Side-chain changes in an antibody against a YCII-related protein

The target was a YCII-related domain-containing protein from Microbacteriaceae.

Target sequence: MKFMLTIYGNSEAWDALTAADIDERDRVHKAVHDELRASGELLASGELDNDVAKVVRTERGTVSVSDGPFTEAKEMVGGYYLVDCTSLDRAVEIAGRFTEAEYAPIEVRGLV

Starting antibody Fv, with VH and VL each numbered sequentially: VH: EVQLVQSGAEVKKPGESLKISCKASGYSYTNYIIGWVRQMPGKGLEWMGIIYLNASYARYSPSFQGQVTISADKSISTAYLQWSSLKASDTAMYYCARTRTFSPKDEYWGQGTLVTVSS VL: DIQMTQSPSSLSASVGDRVTITCQASQDISYYLNWYQQKPGKAPKLLIYDFSTLETGVPSRFSGSGSGTDFTLTISSLQPEDIATYYCQQYDWSAPSTFGQGTKVEIK

In silico complex, binder last:
Amino acid sequence: MKFMLTIYGNSEAWDALTAADIDERDRVHKAVHDELRASGELLASGELDNDVAKVVRTERGTVSVSDGPFTEAKEMVGGYYLVDCTSLDRAVEIAGRFTEAEYAPIEVRGLV
Amino acid sequence: EVQLVQSGAEVKKPGESLKISCKASGYSYTNYIIGWVRQMPGKGLEWMGIIYLNASYARYSPSFQGQVTISADKSISTAYLQWSSLKASDTAMYYCARTRTFSPKDEYWGQGTLVTVSS
Amino acid sequence: DIQMTQSPSSLSASVGDRVTITCQASQDISYYLNWYQQKPGKAPKLLIYDFSTLETGVPSRFSGSGSGTDFTLTISSLQPEDIATYYCQQYDWSAPSTFGQGTKVEIK
């Protein structure tokens, strides 16, 4: 079963990270990456560039473009994992390992 | 658009100090990394280290640990590479590059700063 | 420290030739490998990341393959503008990055 894990963040949280926080985040991402690749569960992952983001809308055939990222609050997508694993419970377990969950949500969605 | 602009070429003598700069523009967030790469004359690329701008936290290649200082001034979006006492063997081109936290790739590069150290 | 060894150190080929450059890691680096092109007098340019993904704007004649310790950059039909030195780079979130020594590509 395929799932999208969306890792959120925000400028305030990112600015507050200490060196120890950064080292632990990086260590966990490497550990999860290595584990999921070894098990065959990792399909893709990436970090998003929030300085290269646009919001596109079309109204009655007219395209409008504004600066992104799209947010209703100060939270924005920082990164993602695309996994192929046995269950939703497994996908949630993977998501729960990331330290980002301590300051912003991680959303787990099934793919069709 | 993200741009990295480095300080100009330097001609120095052994024993002198030096601080070169890499100014990033076209960004609103400080959650990215600036890396430094050395290229000695006629040689390949050498990864020196990185700095996380949000925390002013530097990580070094073992070959460069204790040899240089990587620092940043977040308020002006600038990373620095600094020597307390230059050697002739520090003669090289120095590049800065913007990289990513967990899928590191150097997708934006500065123009390079040529440092010449000779007596 | 992970060592990256490229082969060959240099090569000379004709326009239209298939060119293959290899990169070998001293230990398993999974798929954490990038390829860079550096033209004379210029800063390096990212070509391929995560061993096989082409960076935006890179011609489709460039391709990357491999895994573990053995990786390959292929230029399917060499063009005059491909004269450059090519570098592989391994990366790790929590460990130092390392470049290969480079492969210089020239036109006969």

All structures and binding outcomes here were predicted by computer, and none was measured.

The first mutant, VH T101->S, left computed binding about level with the template, meaning the best design so far. Serine kept the backbone hydrogen bond to target E47 and added another bond to that residue, with no evident benefit.

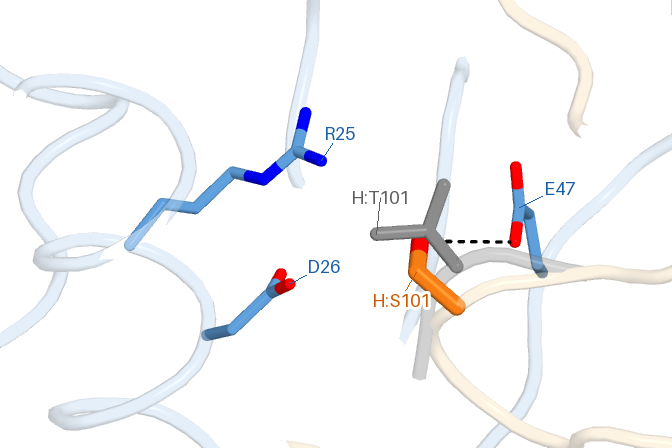
VH T101->S near target R25, D26 and E47, with the old side chain gray, the new orange and target residues blue. Dashes in these pictures mark polar contacts in a single prediction; the text follows the consensus of the predictions, so the two can differ.

VH Y57->F with VL S30->D was computed to be unfavorable. Phenylalanine still lay against target A19, I22 and D23, but lacked the hydroxyl that had bonded to D23. The new aspartate formed a salt bridge with target R37, while VL W93 lost contact with target D26. The missing hydroxyl was a plausible cost, though it was not tested alone.

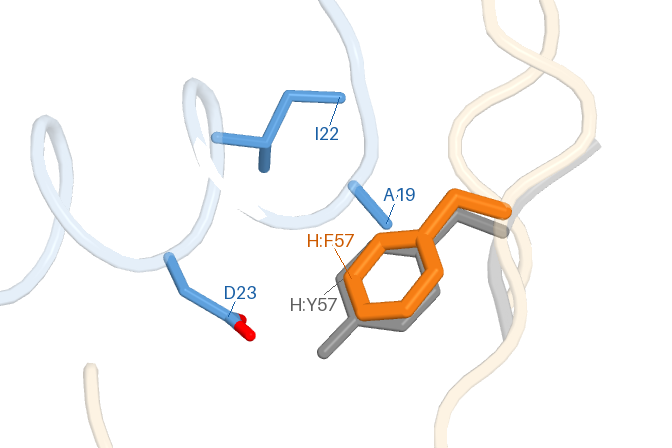
VH Y57->F beside target A19, I22 and D23.

With VH Y32->S, VH R59->D and VL D92->T, computed binding fell sharply. No reliable complex was predicted. In the template, VH R59 had paired with target D23 and D26, and VL D92 with target K30. Removing these salt bridges and facing acid with acid probably mattered more than replacing VH Y32, which only grazed target D51.

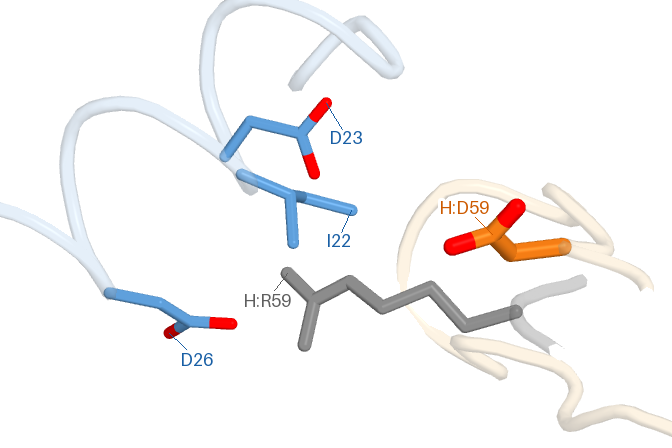
VH R59->D near target I22, D23 and D26.

The modelled interface deteriorated with VH Y52->W and VH T101->V. Tryptophan kept the contact with target I22 but lost tyrosine's hydrogen bond to target D26, and VH N54 lost its bond to the target W14 backbone. Valine preserved the backbone bond to target E47, making the bulkier ring the likelier problem.

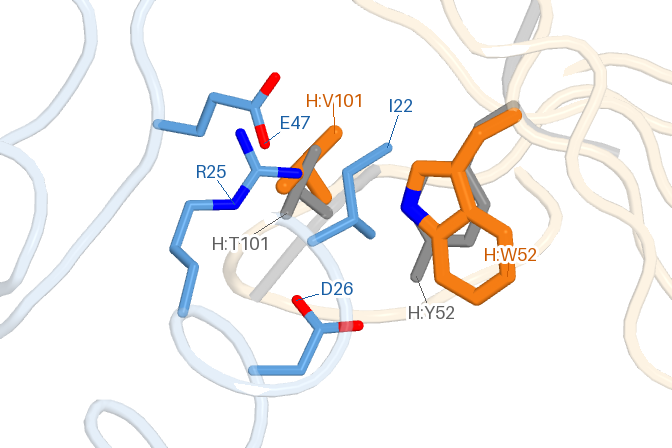
VH Y52->W and T101->V with target I22, R25, D26 and E47.

VH Y32->I plus VH T101->R was expected to leave affinity much the same. Isoleucine made no lasting contact. Arginine kept the backbone bond to target E47 and rested against target R25, despite their like charges. VH T30 gained bonds to target D49 and D51 as VH N31 and N54 lost their hold on target W14, so the effects may have cancelled.

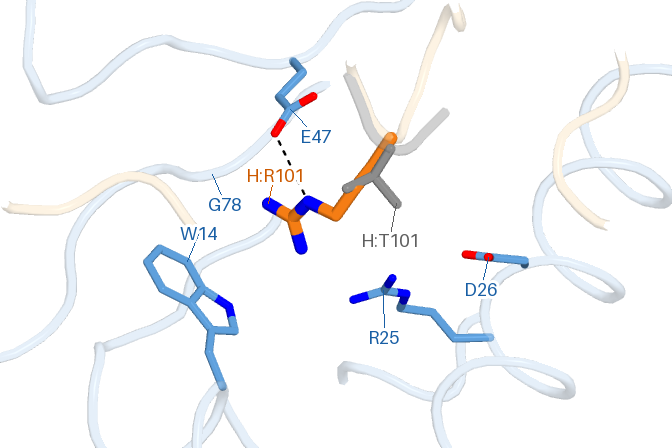
VH T101->R among target W14, R25, D26 and E47.

Combining VH Y57->T with VL S30->Y was expected to reduce affinity greatly. The antibody could no longer be placed with confidence. Threonine was probably too short to cover target A19 and I22 and reach D23, although crowding by the new tyrosine near target R37 could also have contributed.

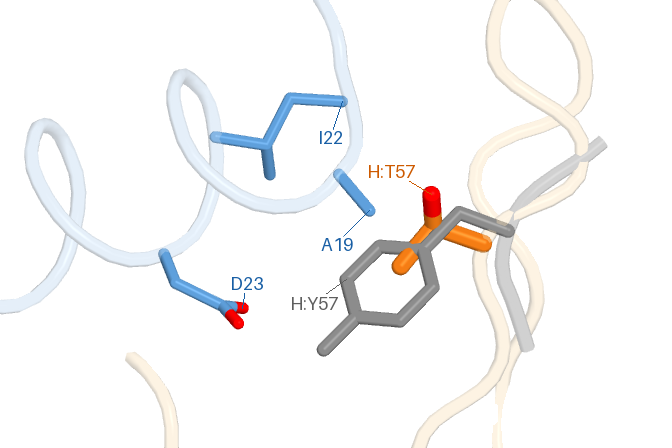
VH Y57->T with target A19, I22 and D23.

For VH F102->K with VL Y31->G, computed binding went down. Lysine kept the contact with target H29 and the backbone bond to E47, and formed a salt bridge with target E100, but gave up the ring's packing against G46, E47 and G79. Glycine lost the bond to target H33 and hardly reached R37. Lost packing at either site could have outweighed the new charge pair.

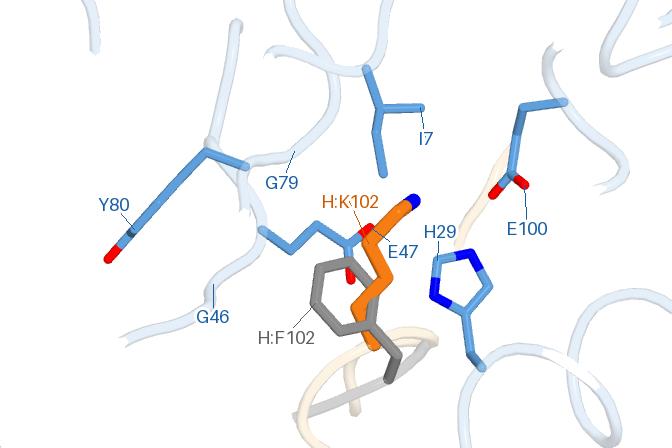
VH F102->K near target H29, G46, E47, G79 and E100.

VL Y31->P alone made little difference to computed binding. Proline still leaned on target R37 without bonding to H33, which suggested that tyrosine's hydrogen bond was dispensable.

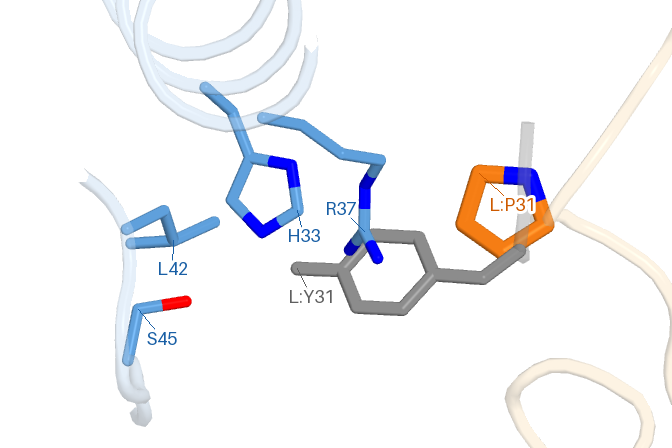
VL Y31->P beside target H33 and R37.

The mutant with VH F102->L, VL Y32->F and VL A95->K was computed to be roughly neutral. Leucine retained most of the ring's contacts, at target H29, E47 and G79. VL F32 gave up tyrosine's hydrogen bond to target D34 and settled against H33. Like the alanine before it, lysine made no persistent contact.

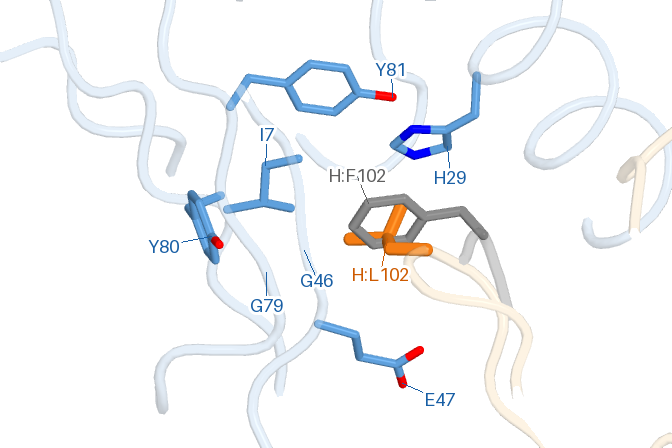
VH F102->L among target H29, G46, E47 and G79.

VH Y52->G was computed to be strongly unfavorable. It left no dependable binding arrangement. This single change removed the ring against target I22 and the hydroxyl bonded to target D26, and glycine may also have loosened the loop.

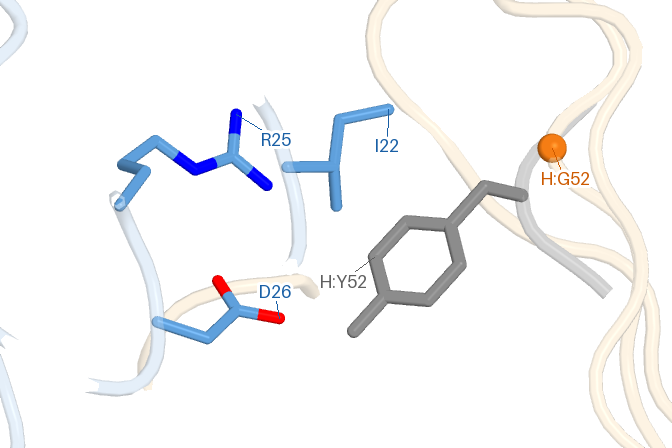
VH Y52->G near target I22, R25 and D26.

Computed binding dropped with VH R98->W. Arginine had formed a salt bridge with target D49, whereas tryptophan found no stable partner. VH R100 also lost its bridge to D49, and VH T101 its backbone bond to target E47, suggesting that the large ring disturbed the wider CDR-H3 loop.

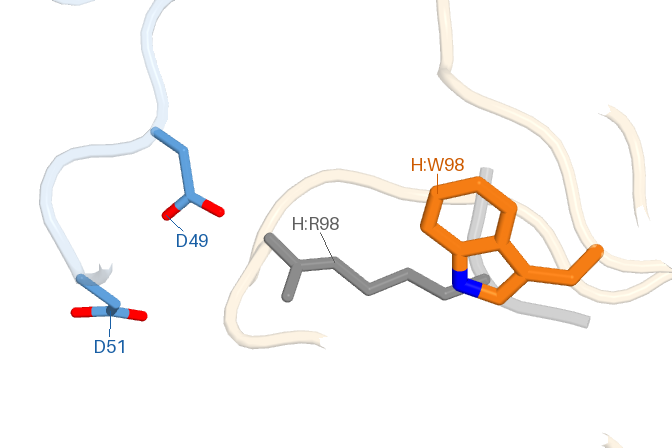
VH R98->W near target D49 and D51.

With VL S94->T, the modelled interface improved. Serine had only brushed target K30, but threonine packed against both R27 and K30. Its extra methyl group probably met the hydrocarbon stems of these long, charged side chains. This mutant became the template.

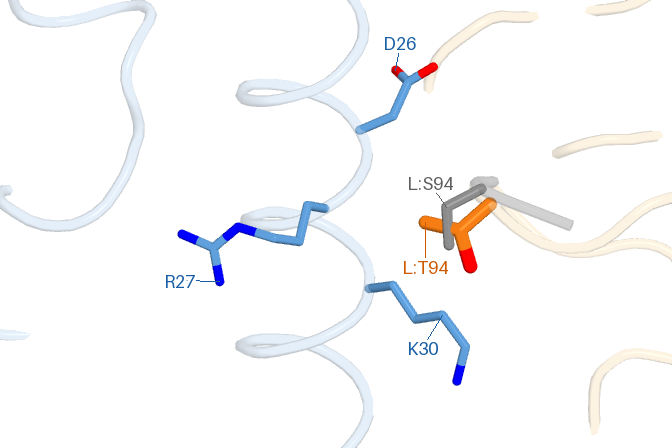
VL S94->T beside target D26, R27 and K30.

VL Y31->L left computed binding essentially unchanged and was not kept. Leucine rested on target R37 as tyrosine had, another sign that this position did not need an aromatic ring.

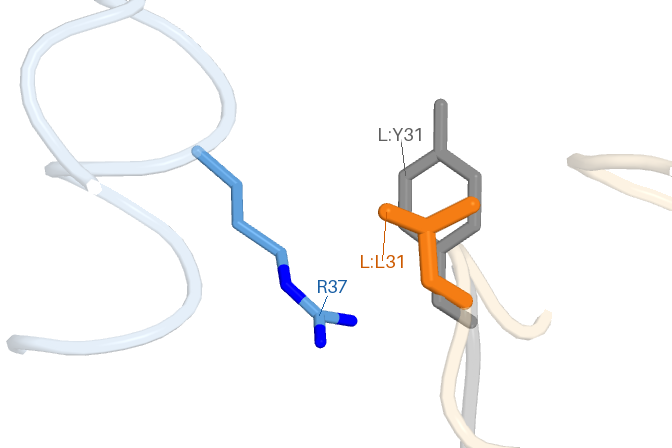
VL Y31->L next to target R37.

VH Y57->F together with VL T94->V was expected to reduce affinity. Phenylalanine again forfeited the hydrogen bond to target D23. Valine kept the contact with target R27 but exchanged K30 for D26. Both changes removed a hydroxyl, so the blame could not be assigned, although both mutants with VH F57 had now fared poorly.

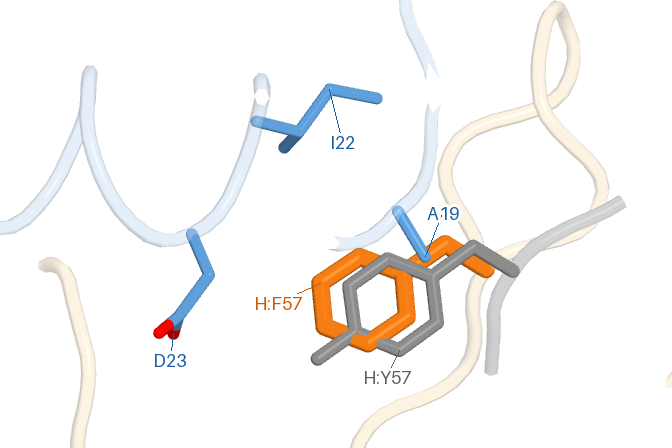
VH Y57->F against target A19, I22 and D23.

Pairing VH T101->V with VH F102->L was computed to be favorable. Both kept their backbone bonds to target E47. Valine lay against target R25 as threonine had, while leucine kept H29 but shed the ring's other packing. VH R100 gained a salt bridge to target E47, and VH R98 lost its bridge to D49. These contacts did not clearly explain the gain, and neither change had been tested alone. Both entered the template.

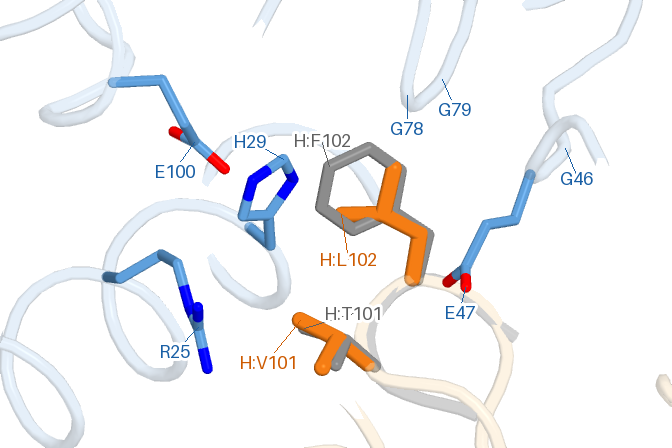
VH T101->V and F102->L with target R25, H29, G46 and E47.

The modelled interface deteriorated badly with VH Y52->K, VH R100->K and VL Y31->D. No trustworthy complex emerged. The changes removed the ring at target I22, shortened the basic side chain pairing with target E47 and D49, and put an acid near target R37. The earlier glycine mutant suggested that losing VH Y52 might have been enough.

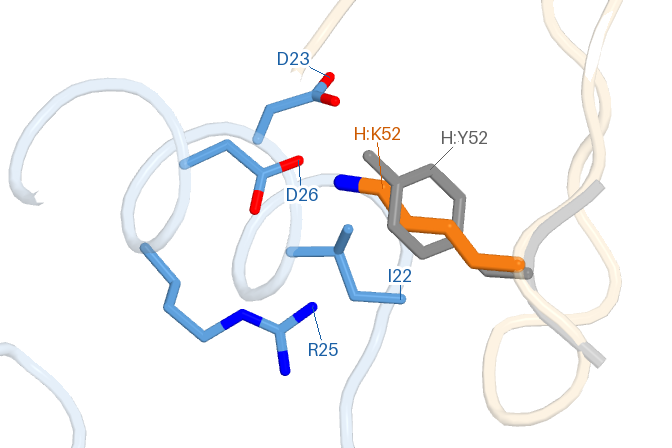
VH Y52->K, overlaid on the earlier design's pose, near target I22, D23, R25 and D26.

With VH N31->S and VH P104->Y, computed binding declined. Asparagine had packed against target W14, which the shorter serine scarcely reached. Tyrosine, like proline, made no consistent contact, and VL T94 slipped off target K30. Either loss of packing could have contributed.

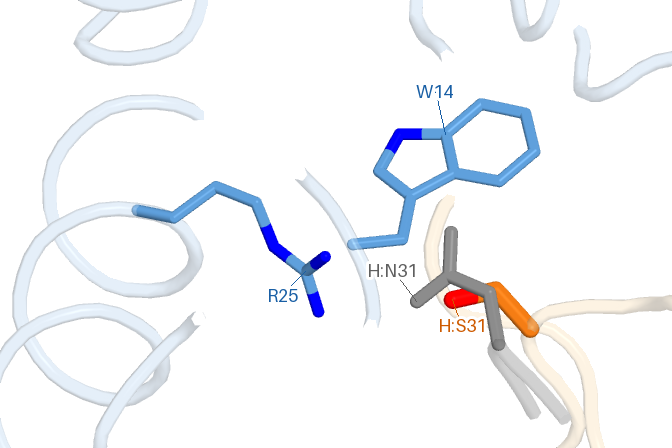
VH N31->S near target W14 and R25.

VH L53->P, VH P104->Y and VL Y32->F together were expected to enhance affinity. The antibody shifted on the target, and VH Y104 now hydrogen-bonded to target D26. VL F32 again traded target D34 for H33. VH P53 made no steady contact but may have reshaped its loop. VH T30 and Y52 gained contacts with target W14, and VH N31 moved from W14 to target S11. No single change could take the credit, and all were kept.

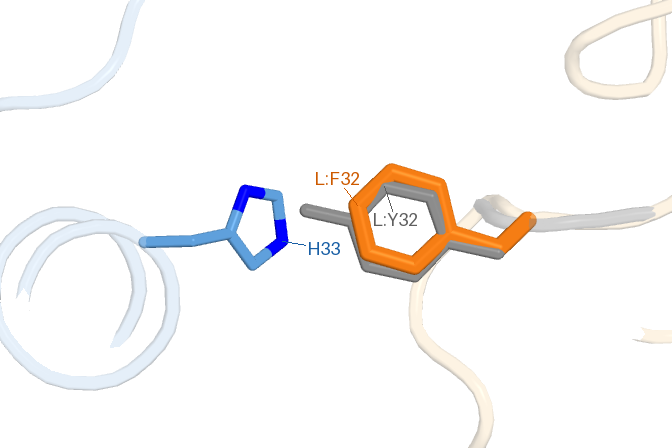
VL Y32->F beside target H33, with the old binder overlaid on the new pose.

This mutant was the best overall, with a confidently modelled interface and computed binding far above the start. It carried VH L53->P, T101->V, F102->L and P104->Y, and VL Y32->F and S94->T.

Final sequences: VH: EVQLVQSGAEVKKPGESLKISCKASGYSYTNYIIGWVRQMPGKGLEWMGIIYPNASYARYSPSFQGQVTISADKSISTAYLQWSSLKASDTAMYYCARTRVLSYKDEYWGQGTLVTVSS VL: DIQMTQSPSSLSASVGDRVTITCQASQDISYFLNWYQQKPGKAPKLLIYDFSTLETGVPSRFSGSGSGTDFTLTISSLQPEDIATYYCQQYDWTAPSTFGQGTKVEIK

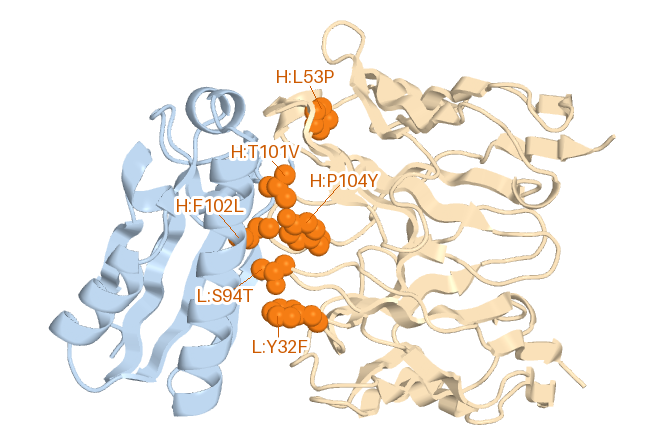
The final complex, with the target pale blue, the binder pale orange and side chains that differ from the start as orange spheres.

Overall, the predictions favored tyrosines at VH 52 and 57, whose rings covered target I22 while their hydroxyls bonded to D26 and D23. They also favored keeping complementary charges: VH R59 against target D23 and D26, VH R100 against E47 and D49, and VL D92 against K30. Target W14 was held by VH T30, Y52, N54 and V101.

In CDR-H3, the preferred combination was valine at VH 101 and leucine at VH 102, with the latter against target H29 and its backbone bonded to E47. VH Y104 helped, if at all, only in the right company. Around target K30 and H33, the models favored packing from VL F32, W93 and T94, while VL 31 tolerated proline or leucine.

The predictions argued most directly against glycine at VH 52 and tryptophan at VH 98. Evidence from combined changes also discouraged other replacements of VH Y52 or Y57, an acid at VH 59 and lysine at VH 102. A new salt bridge or hydrogen bond did not by itself guarantee better computed binding.